The binder covered a mostly helical surface on a GatB/YqeY domain-containing protein from unclassified Candidatus Omnitrophota. That surface offered an arginine beside a leucine, a pair of glutamates near a histidine, and a phenylalanine close to a short basic loop.

Target sequence: MTLEKKIENEVKTALKNGDKIKVSTLRMLKADIANARLTGEKRDLKETDILKIVQRQIKQHKDSIEQFEKGKRQDLVEKEKKELLILQGYMPEQLSDQELENIISETVSELGATGKKEMGKVIKAVMEKTKGRAEGKKVSQIASGLLSHSGASHDKDSDTKKG

Starting minibinder, 93 residues: DRERREERREEIQFLRQALRRYLRRASNARLFLNNGGVDPEEQRDLQAELREYVREIARLLAQLRREERHDDGDGGDLFRDLRRALRRVLARV

Every structure and binding effect described here was predicted by computation, not measured.

The binder's first helix ran past the target's Phe68, Glu80 and Glu83, while its second met the target's Leu15 and Arg27. Each step edited the working design, the best so far, and was compared with it.

Step 1 put threonine in place of Arg25 and phenylalanine in place of Asn28, and ranked far lower. Arg25 had formed salt bridges with the target's Glu80 and Glu83 and rested on its Met28, while Asn28 had touched its Ala31. The variant could not be placed reliably. Lost charge pairing or added bulk could have been responsible.

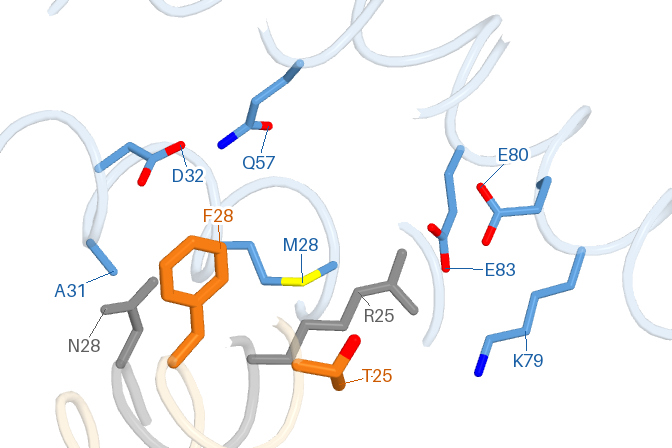
Threonine in place of Arg25 and phenylalanine in place of Asn28, with old side chains gray, new ones orange and target residues, including Met28, Ala31, Glu80 and Glu83, blue. Dashes in these pictures mark polar contacts in a single prediction; the discussion ignores those that don't recur across predictions.

With arginine in place of Glu42 and glycine in place of Asp45, step 2 made the modelled interaction far weaker. Both acids had lain against the target's Leu15 and paired with its Arg27. No dependable pose emerged, but arginine would be expected to repel that partner, and glycine tends to destabilize helices.

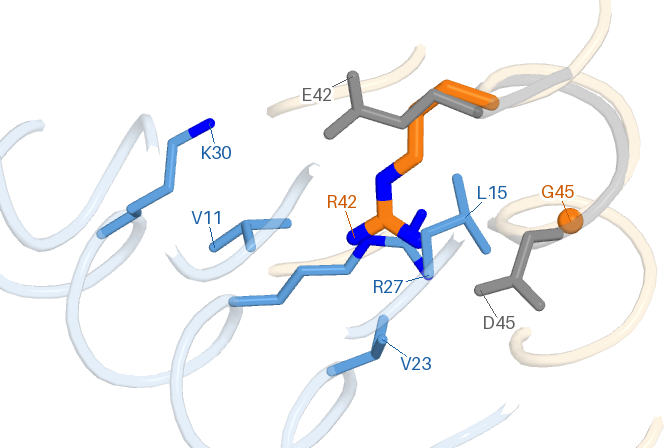
Arginine in place of Glu42 and glycine in place of Asp45, overlaid on the earlier pose near target Leu15 and Arg27.

Step 3, leucine in place of Glu42, ranked lower. Its placement was uncertain. Leucine could in principle still pack against the target's Leu15 but could not pair with its Arg27, suggesting that the charge mattered.

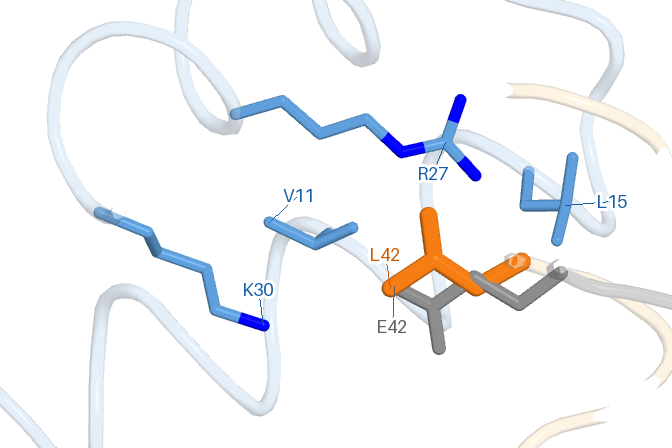
Leucine in place of Glu42, overlaid on the earlier pose near target Leu15 and Arg27.

Phenylalanine in place of Leu31, in step 4, was computed to be favorable. The leucine had made no steady contact, whereas the ring reached the target's Ala34, probably burying more nonpolar surface. This variant became the working design.

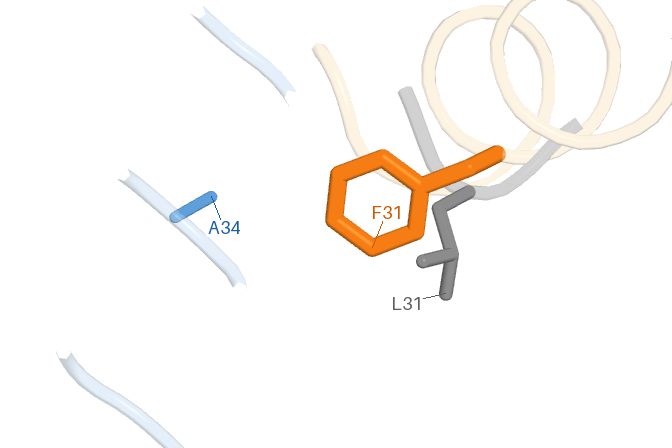
Phenylalanine in place of Leu31, with target Ala34.

Step 5 combined lysine in place of Glu42 with methionine in place of Arg59 and ranked far lower. The first edit reversed a charge facing the target's Arg27, and the second removed a positive charge near its Arg73. The new contacts were unresolved, but the reversal plausibly outweighed any relief from repulsion.

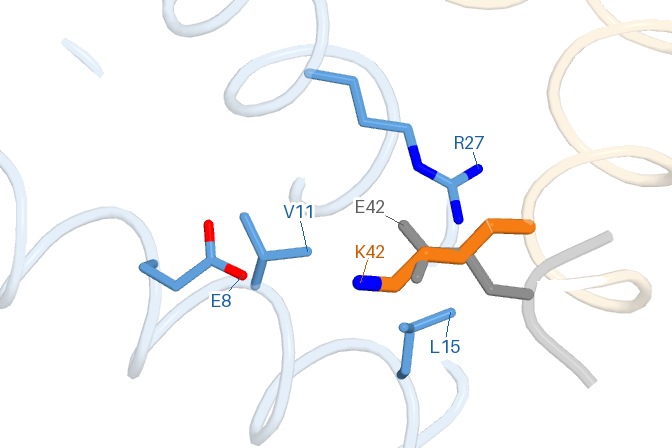
Lysine in place of Glu42, with target Leu15 and Arg27.

In step 6, glutamate in place of Arg21 weakened the modelled interaction. The arginine had hydrogen-bonded to the target's His61 and formed salt bridges with its Glu80 and Glu83. Glutamate found a hydrogen bond to target Ser64 but brought negative charge close to Glu80, apparently a poor exchange.

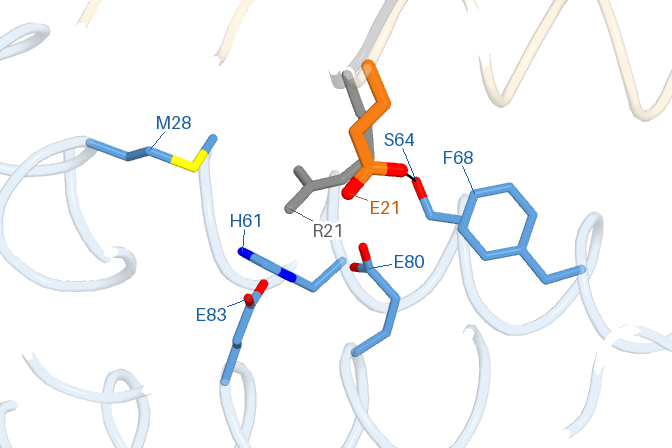
Glutamate in place of Arg21, with target His61, Ser64, Glu80 and Glu83.

Step 7, isoleucine in place of Arg21 and glutamine in place of Glu42, was computed to be strongly unfavorable. No reliable complex resulted. Neither neutral side chain could replace the old salt bridges, to the target's glutamates and Arg27 respectively, so both binder helices probably lost an anchor.

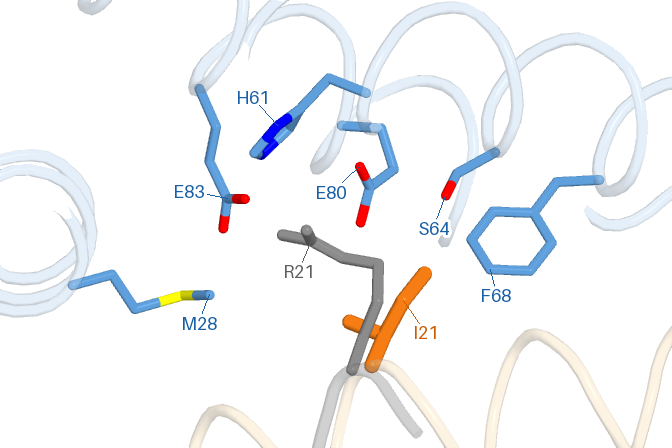
Isoleucine in place of Arg21, with target His61, Glu80 and Glu83.

Step 8 placed tyrosine in place of Leu46 and leucine in place of Glu56, and the design ranked far lower. Leu46 had rested against the target's Arg27, while Glu56 had no steady partner. Tyrosine may have crowded that arginine, though two edits and an uncertain pose left the cause open.

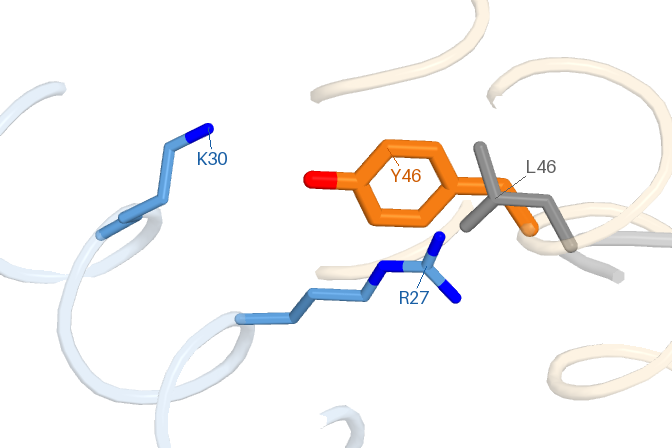
Tyrosine in place of Leu46, with target Arg27 and Lys30.

Histidine in place of Asn28 ranked lower in step 9. It kept the contact with the target's Ala31, reached its Met28 and hydrogen-bonded to its Asp32. Elsewhere, binder Phe31 met target Leu38, and binder Tyr53 hydrogen-bonded to target Ser24. These gains did not explain the result.

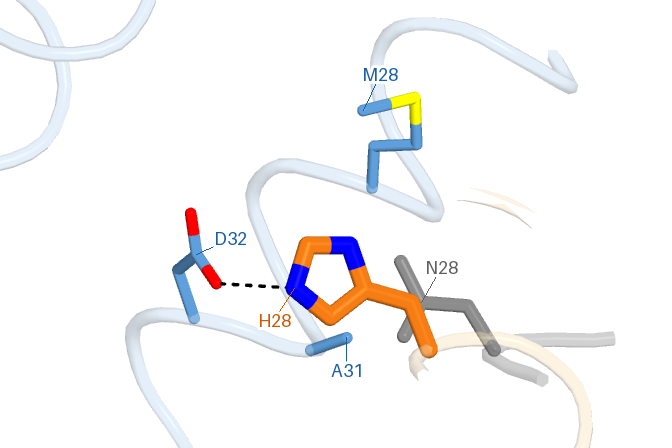
Histidine in place of Asn28, with target Met28, Ala31 and Asp32.

When step 10 put leucine in place of Arg21, the modelled interaction got weaker. Leucine settled against the target's Phe68, giving up the bonds to its His61, Glu80 and Glu83. Nonpolar packing apparently could not replace that network, even with a new hydrogen bond from binder Tyr53 to target Ser24.

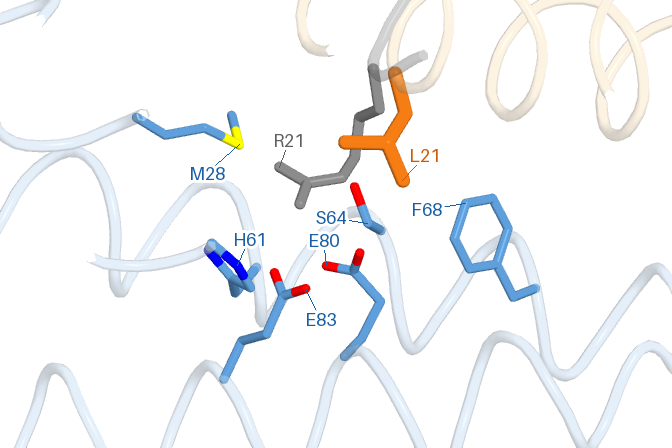
Leucine in place of Arg21, with target His61, Phe68, Glu80 and Glu83.

Step 11, glutamine in place of Asn28, was computed to be unfavorable. Like histidine, glutamine retained target Ala31 and added Met28 and a hydrogen bond to Asp32. The binder also gained hydrogen bonds to target Ser64 and Arg27, while its Gln17 slipped off target Phe68. The contacts gave no clear cause, though larger side chains may have fitted this position less comfortably.

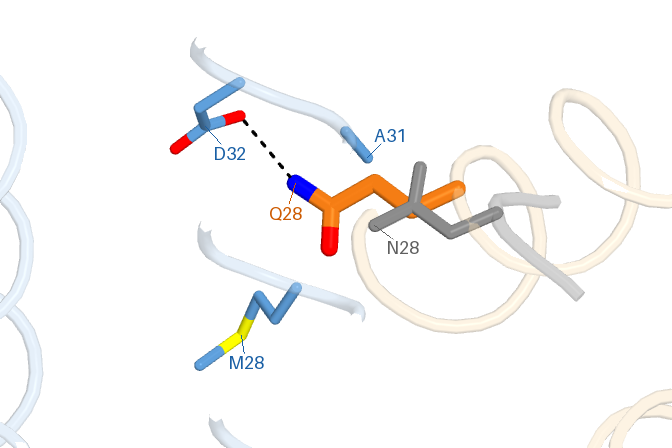
Glutamine in place of Asn28, with target Met28, Ala31 and Asp32.

Step 12 used asparagine in place of both Gln17 and Arg21, and ranked lower. Gln17 had hydrogen-bonded to the target's Ser64 and lain against its Ser64, Gln67 and Phe68, whereas Asn17 made only a hydrogen bond to Gln67. Asn21 merely grazed target Ser64 and Glu80. Shorter reach and lost charge were both plausible causes.

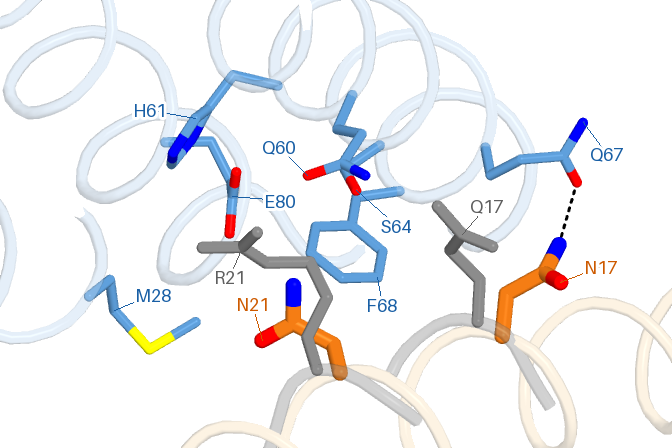
Asparagine in place of Gln17 and Arg21, with target Ser64, Gln67, Phe68 and Glu80.

Lysine in place of Leu46 made the modelled interaction far weaker in step 13. The binder had no well-defined position. A nonpolar neighbor of the target's Arg27 had become positively charged, so repulsion and lost packing were likely contributors.

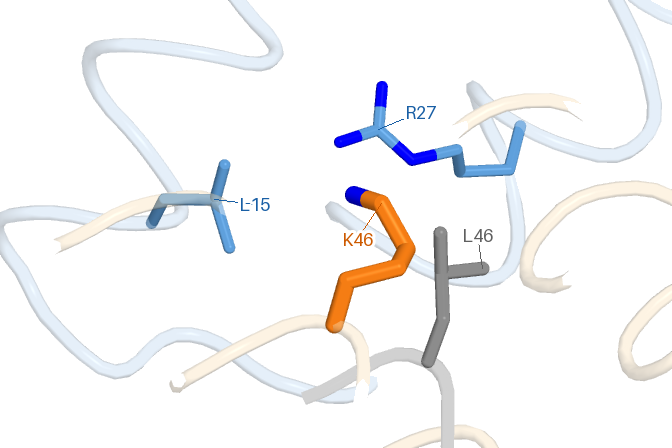
Lysine in place of Leu46, with target Leu15 and Arg27.

In step 14, tyrosine in place of Phe14 ranked about the same. The ring stayed on the target's Phe68 and Arg73 and traded its Leu76 for its Gly71, seemingly an even exchange. The edit was not kept.

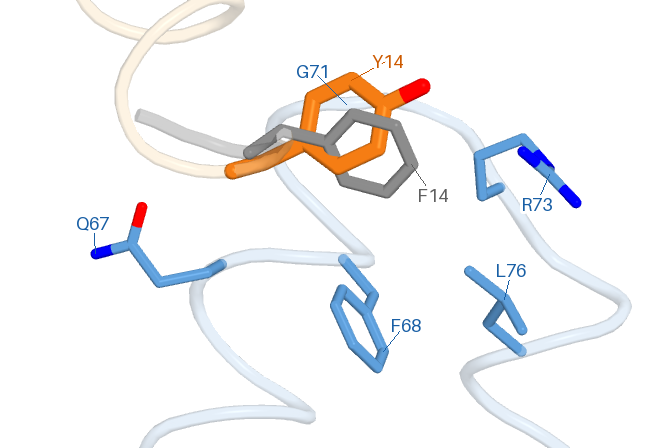
Tyrosine in place of Phe14, with target Phe68, Gly71, Arg73 and Leu76.

Step 15, glutamate in place of Arg25 and leucine in place of Asn28, ranked far lower. Arg25 had paired with the target's Glu80 and Glu83 despite its nearby Lys79, and Asn28 had touched its Ala31. An acid facing those glutamates was probably repelled, but the pose was unreliable and leucine's share unknown.

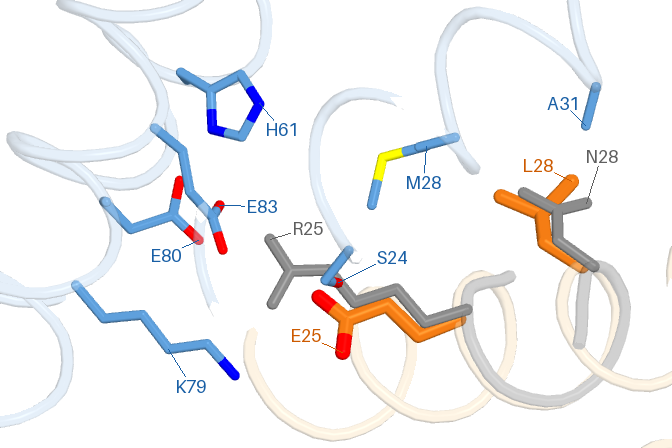
Glutamate in place of Arg25 and leucine in place of Asn28, with target Ala31, Lys79, Glu80 and Glu83.

Threonine in place of Glu10 and tyrosine in place of Phe14 left the modelled interaction essentially unchanged in step 16. Glu10 had only brushed target Gln67, while threonine leaned on target Lys70. Tyrosine kept the old ring's partners, added target Gln67 and Gly71, and hydrogen-bonded to target Arg73. Binder Arg24 lost its hydrogen bond to target Gln60. Neither edit was carried forward.

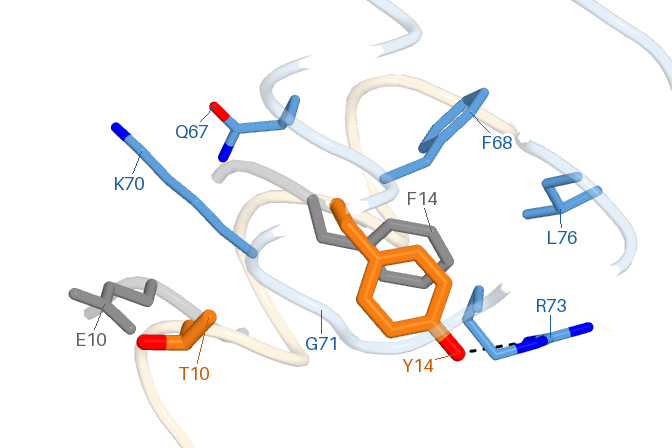
Threonine in place of Glu10 and tyrosine in place of Phe14, with target Gln67, Phe68, Lys70 and Arg73.

Step 17 put glutamine in place of Glu7 and alanine in place of Phe14, and ranked far higher. Glu7 had lacked a steady partner, but glutamine hydrogen-bonded to the backbone of target Lys70 and lay against target Lys72. Alanine kept target Phe68 and released Arg73 and Leu76. Binder Glu10 and Glu11 now met target Lys70 and Gly71, respectively, and binder Gln13 gained a backbone hydrogen bond with target Gln67, although binder Arg24 lost its bond to target Gln60. The smaller side chain may have let the helix settle closer, but neither edit was tested alone. Both entered the working design.

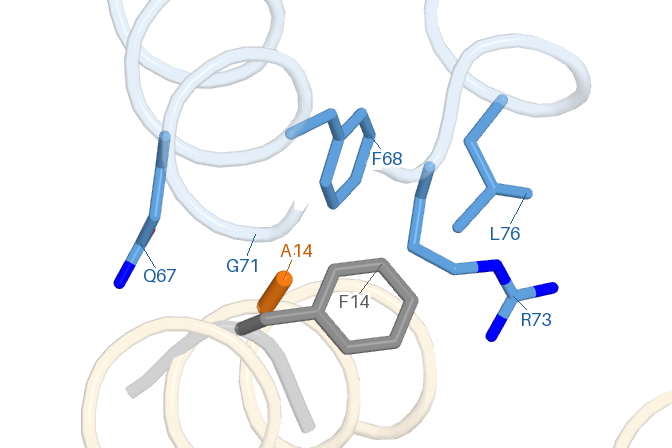
Alanine in place of Phe14, with target Phe68, Arg73 and Leu76.

With threonine in place of Gln17, step 18 ranked about level. Threonine still touched the target's Phe68 and hydrogen-bonded to its Gln67 instead of its Ser64, while binder Gln13 lost its backbone bond to Gln67. The changes apparently balanced, and Gln17 stayed.

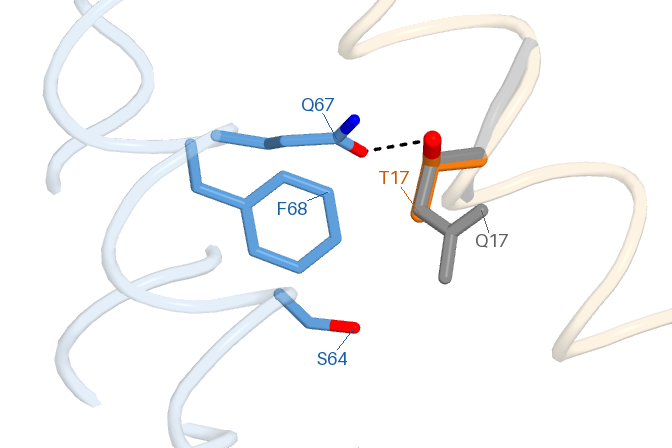
Threonine in place of Gln17, with target Ser64, Gln67 and Phe68.

The best design overall came from step 17 and ranked far higher than the start, with a confidently predicted interface. It carried glutamine in place of Glu7, alanine in place of Phe14 and phenylalanine in place of Leu31.

Final sequence: DRERREQRREEIQALRQALRRYLRRASNARFFLNNGGVDPEEQRDLQAELREYVREIARLLAQLRREERHDDGDGGDLFRDLRRALRRVLARV

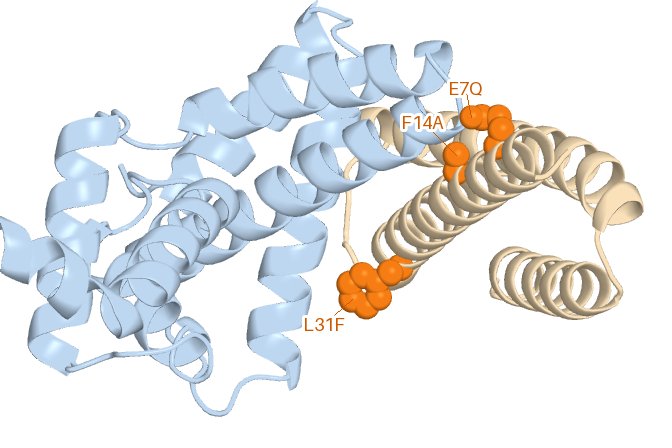
The final complex, with the target pale blue, the binder pale orange and side chains that differ from the start as orange spheres.

Against this target, the predictions favored matching charges on both binder helices. On the first, Arg21 and Arg25 faced the target's Glu80 and Glu83, and Arg24 paired with its Asp32. On the second, acidic Glu42, Asp45 and Glu49 joined nonpolar Leu46 around the target's Leu15 and Arg27. Single edits supported keeping Arg21, Glu42 and Leu46, although Glu42 retained only its Leu15 contact in the final model.

The predictions also favored a compact asparagine at binder position 28, phenylalanine at 31 (though its contact with target Ala34 did not persist), and glutamine at 7 together with alanine at 14 near the target's loop. Position 17 accepted either glutamine or threonine as a hydrogen-bonding residue. They disfavored designs that neutralized or reversed the charges at binder positions 21, 25 or 42, put a positive charge at 46, or enlarged residue 28, even when the larger side chain made more contacts.